Designing a minibinder against a bacterial DNA-binding protein

The site on this target, a DNA-binding protein from Pseudomonadota (possibly a single domain of it), poses a mixed chemical problem. Its largely helical surface carries many arginines, a small hydrophobic patch and a stretch of neutral polar groups. A binder has to cover the patch while finding partners for the charged and polar atoms it takes out of water.

Target sequence: MQNNDLPDRIPPVEVAEAAEKGLKLRAQYRRGGTMVGVARARDLKNRKNISEQTIRRMVSYFARHKVDKRAENFGDDENPSTGYIAWLLWGGDAGQKWAEQHKKAMEKAKNEARMRRYKHPHSGSSASP

Starting binder, 69 residues: MTYEEAKEKFIKILKEEGLISAENPDVNFDADKAEEYLDKFLESVGFEDDEAKIEDLLDEAVEEIEKEQ

Folding the sequences together gives this model.
Amino acid sequence: MQNNDLPDRIPPVEVAEAAEKGLKLRAQYRRGGTMVGVARARDLKNRKNISEQTIRRMVSYFARHKVDKRAENFGDDENPSTGYIAWLLWGGDAGQKWAEQHKKAMEKAKNEARMRRYKHPHSGSSASP
Amino acid sequence: MTYEEAKEKFIKILKEEGLISAENPDVNFDADKAEEYLDKFLESVGFEDDEAKIEDLLDEAVEEIEKEQ
């Protein structure tokens, strides 16, 4: 099996740009996110190949923190809420979509590999749909 | 063990294992390694579930440590 039959987990430019913006706003306003978010943002900004585990954690982060979008200053670059800055550190809306797409692809590939093993019954079997 | 008790114990792990760098923690923090330690810790104390609990606990533990700095 050749390398990279599964999708690359290299953040698209828009995800890297969101992460970089998060780092800049965090530095400027001295709020938002934690060391975890900063580490994520550096990897995303530098467009590193993101591990499967990190993809799953990104999906989990966005699912848990979407309530932060209700804050009045969410999306306000001139007075950013802490939740907005943290959201950007994790890749923003682009990162959410990207991570969700990869999680689905990883689960699909895993399921297909499992199905291939079950669908290799020996010799002439046609018993199962 | 309660979530708060687990968080307190994990804060001690982060400090004892040197996972929170005294110098430039925003630059030197290895989140992947911290998550590995968290996964092992949660397994050892019987937190069974899920990445949402892991993310909440880690974020809160790190936030508490950052307030001390």
């Amino acid at each position: 099996m050749q390398n990279n039959d599964l999708p690359d987990r290299i953040p698209p430019v828009e995800v890297a740009e969101a992460a970089e913006k998060g780092l800049k706003l965090r530095a400027q306003y001295r709020r938002g996110g934690t060391m975890v978010g900063v580490a994520r943002a550096r990897d995303l900004k530098n467009r590193k190949n993101i591990s499967e585990q990190t993809i799953r954690r990104m999906v989990s982060y966005f699912a848990r923190h979407k309530v932060d979008k209700r804050a009045e200053n969410f999306g306000d670059d001139e007075n950013p809420s802490t939740g907005y800055i943290a959201w950007l550190l994790w890749g923003g809306d682009a990162g959410q979509k990207w991570a969700e797409q990869h999680k689905k692809a990883m689960e699909k590939a895993k399921n297909e590999a499992r199905m291939r093993r079950y669908k290799h019954p020996h010799s002439g079997s046609s018993a199962s749909p | 063990m309660t979530y708060e008790e687990a968080k307190e114990k994990f804060i001690k792990i982060l400090k004892e294992e040197g996972l929170i760098s005294a110098e430039n923690p925003d630059v030197n923090f290895d989140a992947d390694k911290a998550e590995e330690y968290l996964d092992k810790f949660l397994e050892s104390v019987g937190f069974e579930d899920d990445e949402a609990k892991i993310e909440d606990l880690l974020d809160e533990a790190v936030e508490e440590i950052e307030k001390e700095q």

All structures here are computed, and each effect on binding is a model's estimate rather than a measurement.

At the start, binder Ile20, Pro25, Phe29, Leu58 and Val62 gather around target Met35 and Val36, while acidic side chains on the binder's second and third helices pair with target Arg40, Arg57 and Arg64. Each trial is made from, and compared with, the best design so far, called the parent.

1. Phe29Leu with Leu58Val gives a predicted loss, and the parent stays. Binder Phe29, in a loop, rests against target Met35 and Val36, and binder Leu58, in helix 3, meets the same valine. The variant cannot be placed reliably, so its contacts are unknown. Both replacements shrink a hydrophobic side chain and may leave the patch poorly covered, but their effects cannot be separated.

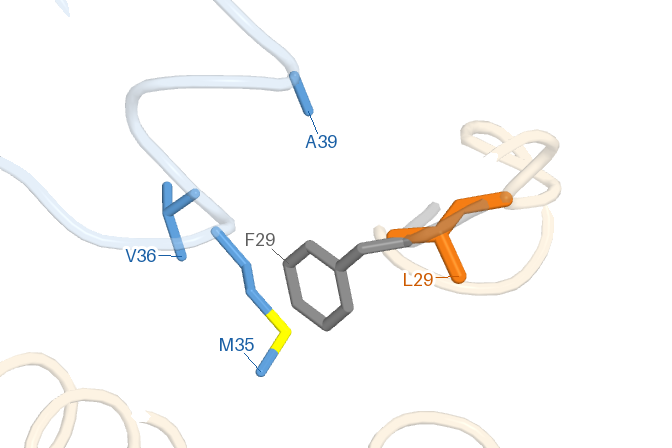
Phe29Leu, laid onto the parent's pose near target Met35, Val36 and Ala39, with the old side chain gray, the new one orange and target residues blue. These views use one predicted model apiece and draw its polar contacts as dashes; some don't hold up in repeat predictions, and the text doesn't count them.

2. With Glu35Asp and Lys53Asp, the modelled interface improves, and both replacements enter the parent. In helix 2, binder Asp35 keeps the salt bridges to target Arg40 and Arg57, though it no longer packs against the latter. Binder position 53, previously without a steady partner, now grazes target Arg64. Reversing a positive charge near so many arginines plausibly helps, although either replacement could be responsible.

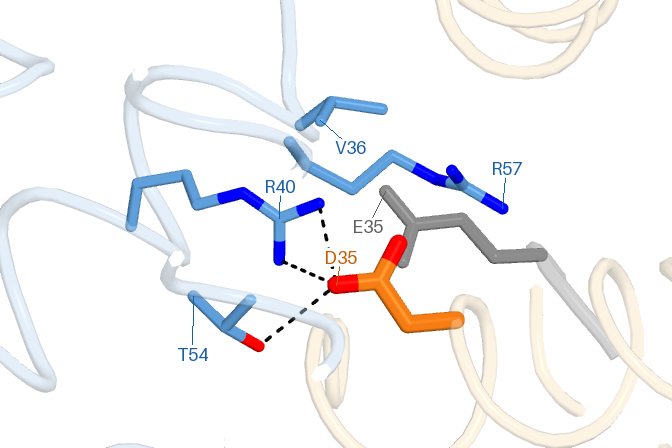
Glu35Asp with target Val36, Arg40, Thr54 and Arg57.

3. Leu58Gln and Glu63Asn together bring a large predicted loss and are dropped. In the parent, these helix 3 positions lie against target Val36 and Thr34 respectively; the variant has no dependable placement. A polar amide at binder position 58 would be a poor partner for valine, but this trial does not isolate it.

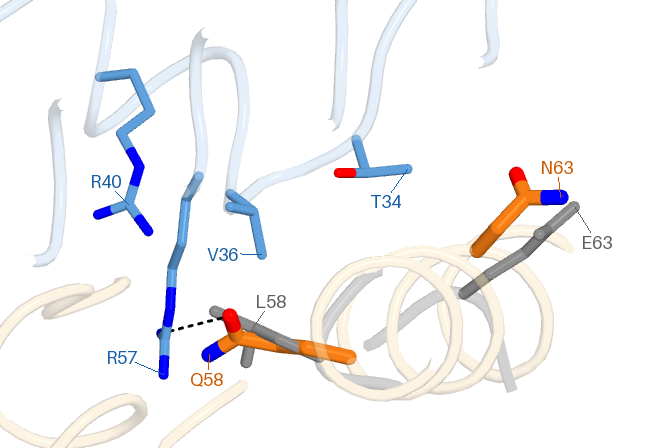
Leu58Gln and Glu63Asn with target Thr34, Val36, Arg40 and Arg57.

4. Ile20Arg is predicted to bind far more weakly, so isoleucine stays. This binder loop residue touches target Met35 in the parent, and with arginine the model finds no convincing arrangement of the complex. A long cation may suit neither the hydrophobic patch nor its positive surroundings, and it could also disturb the binder's own packing.

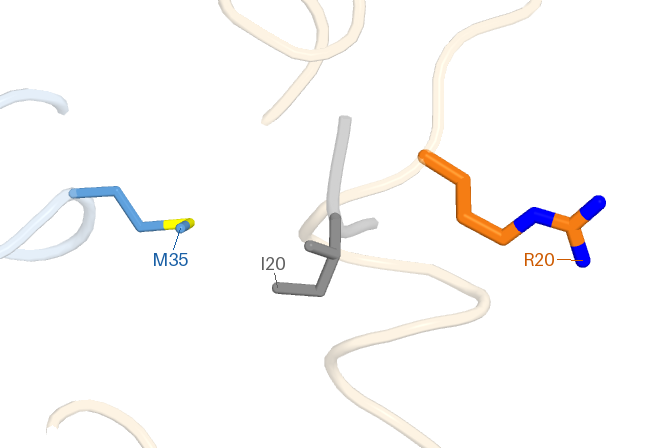
Ile20Arg, laid onto the parent's pose beside target Met35.

5. Asp26Glu leaves predicted affinity about where it was and is not adopted. Either acid in this binder loop forms a salt bridge with target Arg26, while the longer one shifts its packing from target Val38 to Met35. It looks like an even exchange.

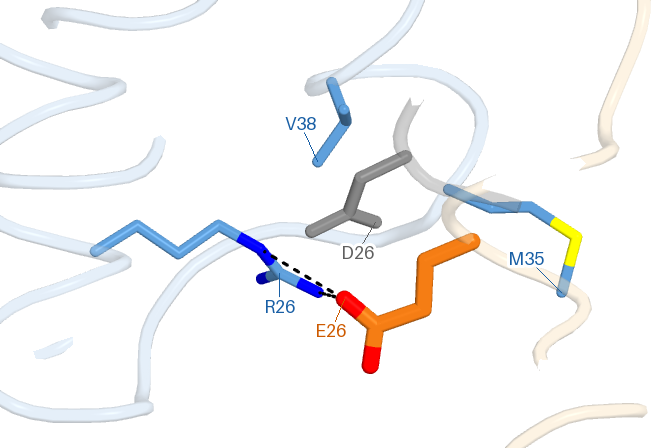
Asp26Glu with target Arg26, Met35 and Val38.

6. With Asp32Asn, predicted affinity rises, and the variant becomes the parent. Binder Asp32, in helix 2, sits near the like charge of target Asp43 and has lacked its bridge to target Arg40 since trial 2. The asparagine hydrogen-bonds to the backbone of target Asn49 and Ser51 and to the side chains of target Ser51 and Thr54, and leans on target Ile50. An amide can donate as well as accept hydrogen bonds and avoids the repulsion, which probably outweighs the contacts lost by binder Asp26 and Phe29.

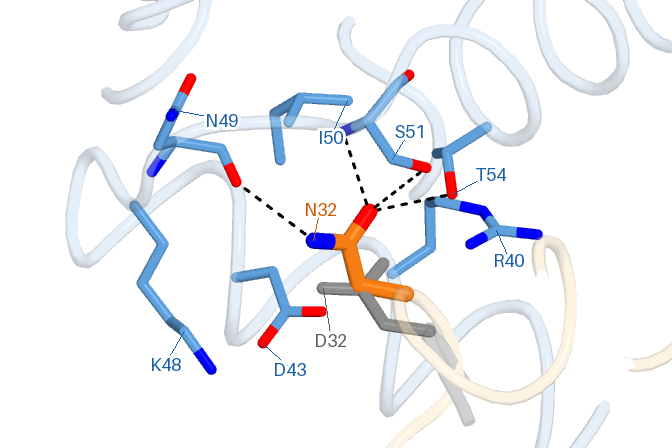
Asp32Asn with target Arg40, Asp43, Asn49, Ile50, Ser51 and Thr54.

7. Asp39Glu is paired with Asp59Ser, and the modelled interface deteriorates sharply; neither is kept. In helix 2, binder position 39 trades a salt bridge with target Arg57 for one with target Arg56 and adds a hydrogen bond to target Gln53. In helix 3, binder Asp59 hydrogen-bonds to target Thr34 and packs against it, whereas serine only brushes target Thr34 and Val36. That lost bond is the likelier cause, though the pair alone cannot establish it.

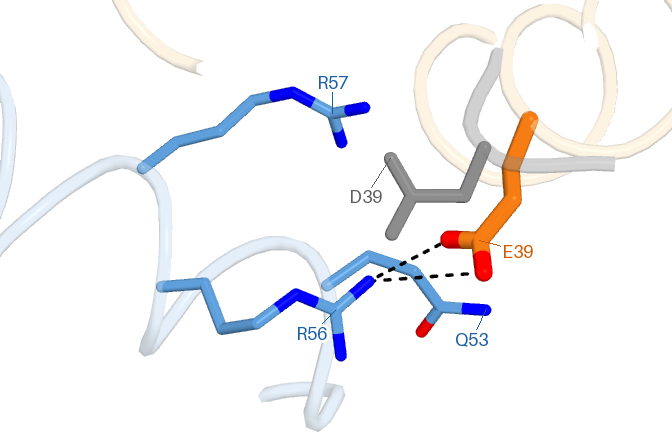
Asp39Glu with target Gln53, Arg56 and Arg57.

8. The variant carrying Pro25Ile and Asp59Ser is predicted to bind much worse, and the parent stands. Isoleucine in the binder loop contacts target Met35 just as proline does. Serine again gives up the hydrogen bond to target Thr34, and binder Asn32 loses its bonds to target Ser51. Suspicion falls on the replacement shared with the previous trial, although removing a proline could also loosen the loop.

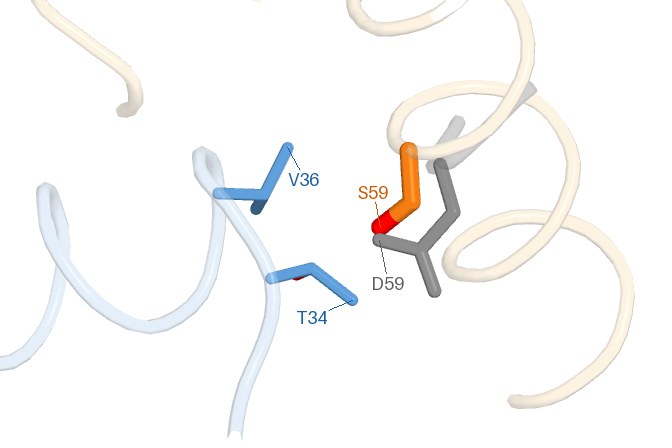
Asp59Ser with target Thr34 and Val36.

9. With Asn32Asp and Glu63Asp, predicted affinity falls steeply, and both are discarded. Binder Asp32 bridges to target Arg40 and still bonds to target Thr54, but it leaves the target's Asn49 to Ser51 loop and again lies near target Asp43. Binder Asp63 gains a contact with target Thr34. The lost loop contacts and renewed repulsion offer a reasonable explanation in this parent, with the second replacement's share unknown.

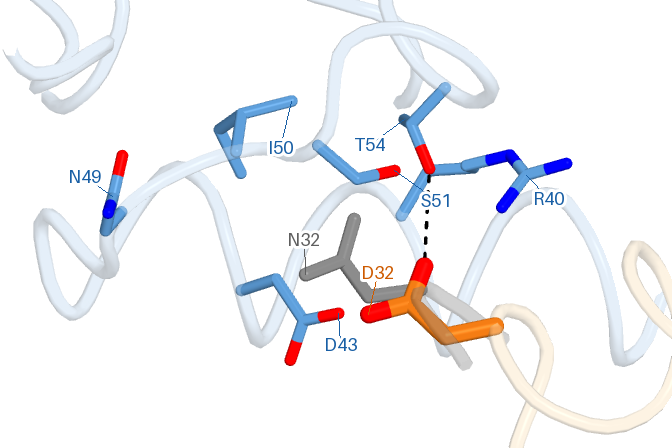
Asn32Asp with target Arg40, Asp43, Asn49, Ile50, Ser51 and Thr54.

10. Asp59Ser on its own produces a large predicted loss, so aspartate remains. The hydrogen bond and packing with target Thr34 disappear, leaving a glancing contact with target Val36. Serine is shorter and uncharged, and apparently cannot hold the threonine as the carboxylate does. This replacement could by itself account for trials 7 and 8, which therefore say little about its companions.

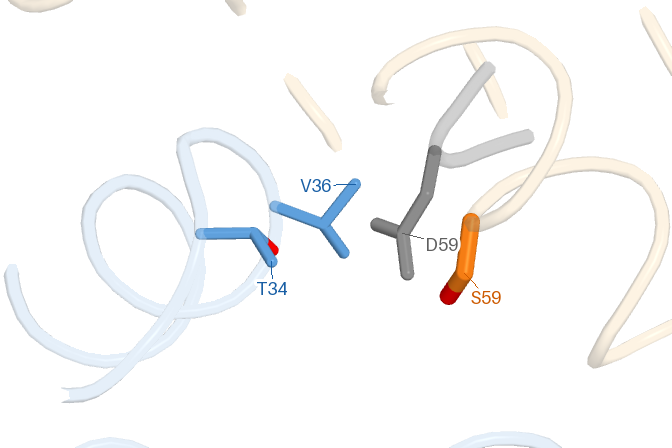
Asp59Ser beside target Thr34 and Val36.

11. Ile54Ala makes no appreciable difference to predicted binding, and the parent is retained. Both side chains at this helix 3 position only skim target Arg57, so there seems to be little interface to lose by trimming it. Binder Glu51 loses its hydrogen bond to target Ser60 at no evident cost.

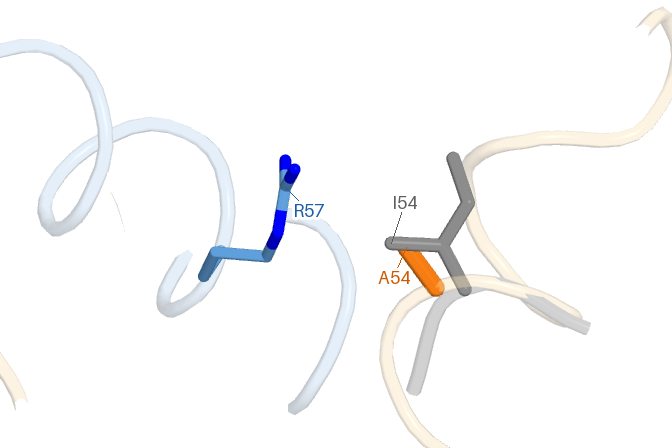
Ile54Ala with target Arg57.

12. Combining Asp26Glu with Asp39Glu yields a predicted gain, and both are carried forward. Binder position 26 goes from a backbone hydrogen bond with target Arg42 to a salt bridge with target Arg26 and packing against target Met35. Binder Glu39 hydrogen-bonds to target Gln53 and switches from target Arg57 to Arg56, while binder Glu51 takes up target Arg57. The longer acids seem to spread the binder's charge better across the arginines. Neither is tested alone on this parent, so the credit belongs to the pair.

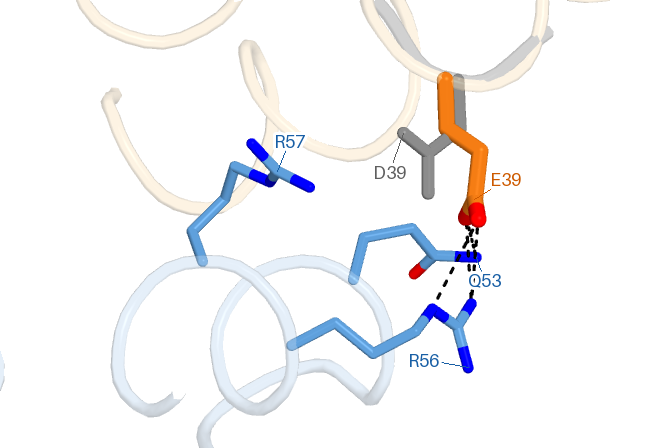
Asp39Glu beside target Gln53, Arg56 and Arg57.

13. Asp59Ser, applied to the new parent, is predicted to bind far more weakly and is rejected. Serine again lets go of target Thr34 and scarcely reaches target Val36. Hydrogen bonds from binder Glu39 to target Gln53 and from binder Glu51 to target Ser60 also vanish, suggesting that the aspartate helps seat the binder as a whole.

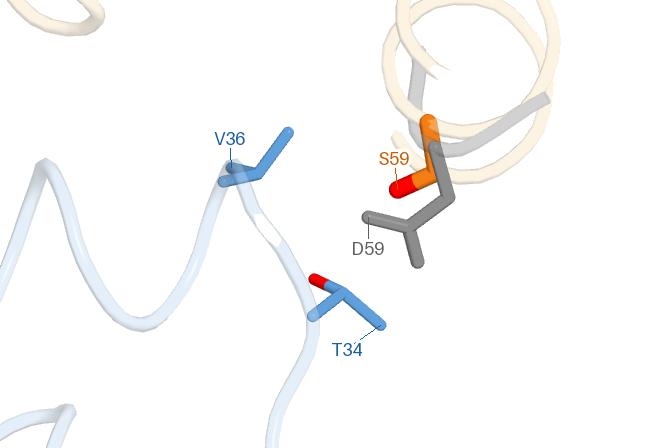
Asp59Ser near target Thr34 and Val36.

14. Glu66Ala is predicted to bind more tightly and joins the parent. Near the end of binder helix 3, both glutamate and alanine lie against target Met35, so the contacts do not explain the gain. A small, helix-favoring side chain may simply sit more comfortably beside methionine than a carboxylate does.

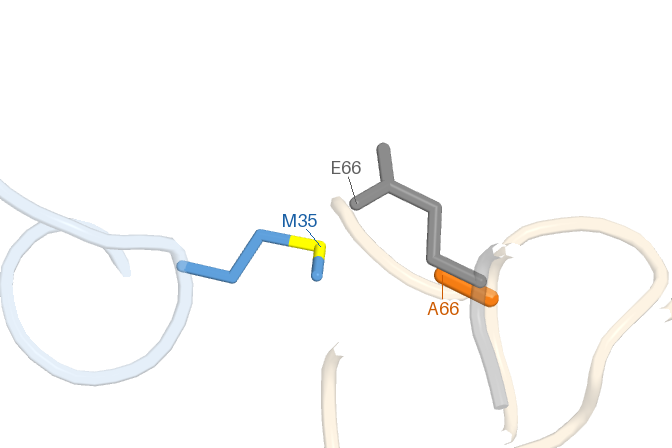
Glu66Ala with target Met35.

15. Asn32Asp leaves the modelled interface about as good as before, and asparagine stays. This time the aspartate holds the backbone and side chain of target Ser51, as well as target Thr54, without crowding target Asp43. Contacts with target Asn49 and Ile50 are lost. The charge appears tolerable when the side chain remains engaged with the serine and clear of the target's acid.

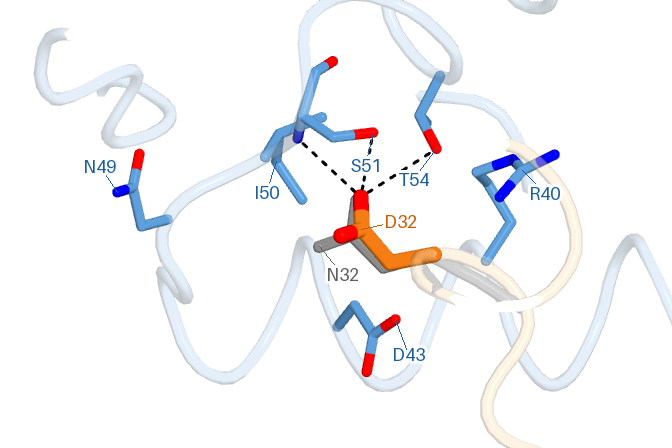
Asn32Asp among target Arg40, Asp43, Asn49, Ile50, Ser51 and Thr54.

16. With Val27Thr, predicted affinity holds steady and the parent is unchanged. Valine and threonine have similar shapes, and at this binder loop position each makes only marginal contact with target Arg42. The added hydroxyl finds no new partner on the target.

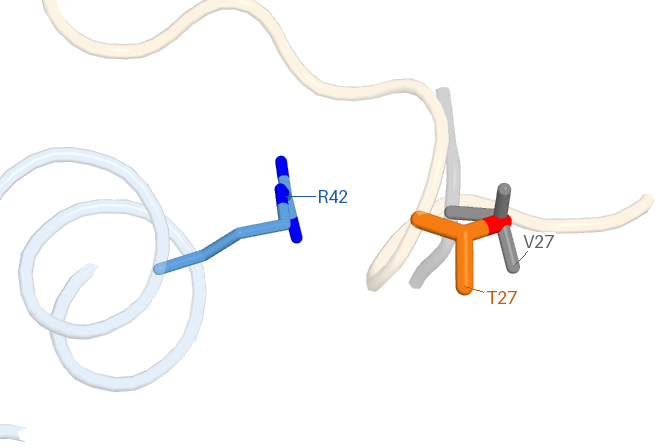
Val27Thr with target Arg42.

17. Glu36Leu is predicted to bind worse and is set aside. Leucine in binder helix 2 lies against target Ser51 and Gln53, as glutamate does. Nearby, however, binder Glu39 loses its hydrogen bond to target Gln53 and swings from target Arg56 to Arg57. A hydrophobic side chain probably suits this polar surface less well, and the neighbor's rearrangement may add to the cost.

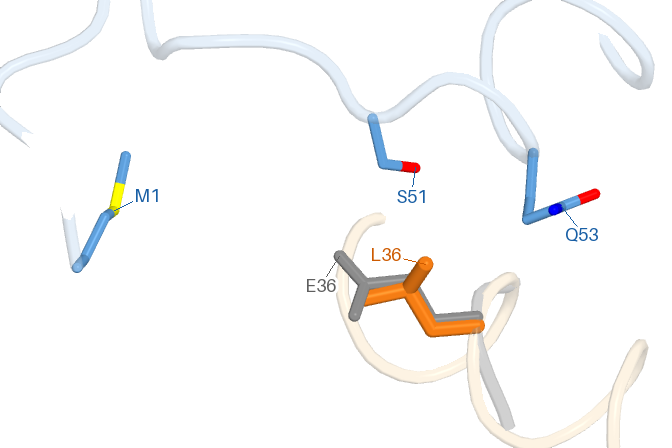
Glu36Leu with target Met1, Ser51 and Gln53.

18. Asn32Asp with Glu63Asp gives essentially no predicted change, and neither is adopted. Binder Asp32 bonds to target Ser51 and Thr54 as in trial 15, and either acid at binder position 63 hardly reaches target Met35. The same pair causes a large predicted loss in trial 9, where the aspartate lies near target Asp43. Its effect evidently depends on the parent, perhaps through where that carboxylate settles.

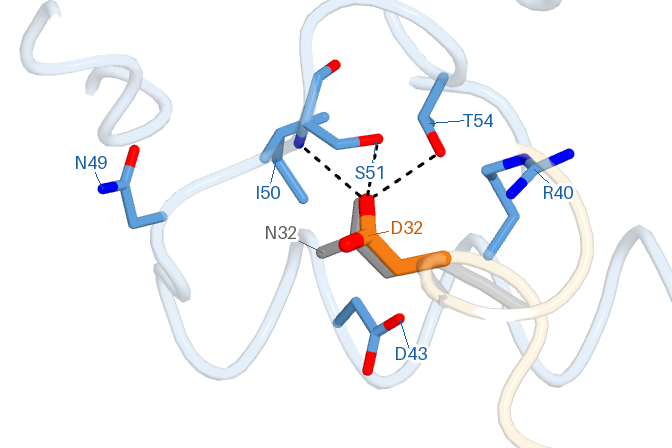
Asn32Asp near target Arg40, Asp43, Asn49, Ile50, Ser51 and Thr54.

19. The variant with Val27Thr and Glu63Asp is predicted to bind about as well as the parent, which stays. Before and after, these binder positions merely graze target Arg42 and Met35 respectively. Binder Phe29 loses a backbone hydrogen bond to target Arg42, but conservative changes at the rim seem to matter little.

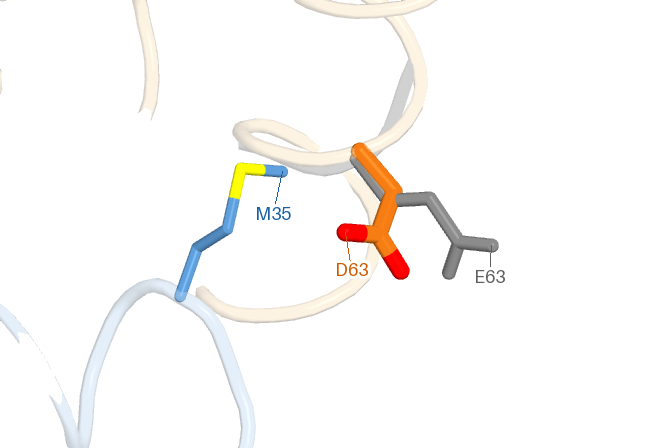
Glu63Asp with target Met35.

The best design overall is the parent established in trial 14. It carries Asp26Glu, Asp32Asn, Glu35Asp, Asp39Glu, Lys53Asp and Glu66Ala, has a confidently modelled interface, and is predicted to bind far better than the starting design.

Final sequence: MTYEEAKEKFIKILKEEGLISAENPEVNFDANKADEYLEKFLESVGFEDDEADIEDLLDEAVEEIAKEQ

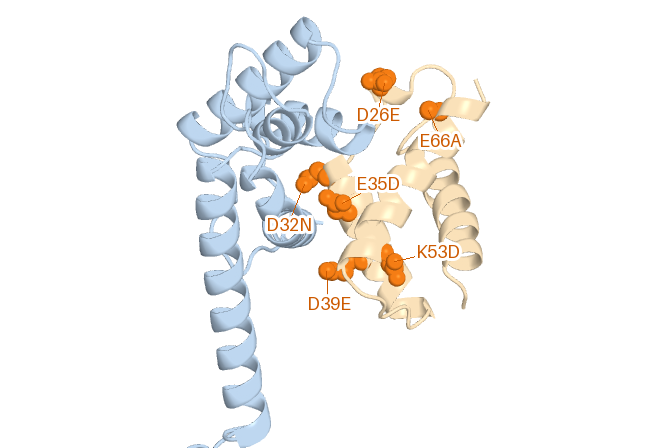
The final complex, with the target pale blue, the binder pale orange and side chains that differ from the start as orange spheres.

The predictions favor a binder that treats each part of this site on its own terms. Over target Met35 and Val36, they favor nonpolar cover, supplied by binder Phe29, Leu58, Val62 and Ala66. Beside that patch, binder Asp59 holds target Thr34, and this is the best-supported requirement, since every variant with serine there suffers a large predicted loss. At the target's Asn49 to Ser51 loop and Thr54, binder position 32 needs a compact hydrogen-bonding side chain. Asparagine is the more dependable choice, because aspartate matches it only in models where it reaches target Ser51 and avoids target Asp43.

For the arginines, the predictions favor well-distributed acids: binder Asp35 with target Arg40, binder Glu39 with target Arg56, binder Glu51 with target Arg57, and binder Glu55 with target Arg64. The last two are seen in the model but never varied. Binder positions 27, 54 and 63 tolerate the modest changes tried in the later parents. The changes to avoid in the binder are serine at 59, arginine at 20, leucine in place of the polar Glu36 and, on the weaker evidence of paired replacements, smaller side chains at 29 and 58 or a polar one at 58.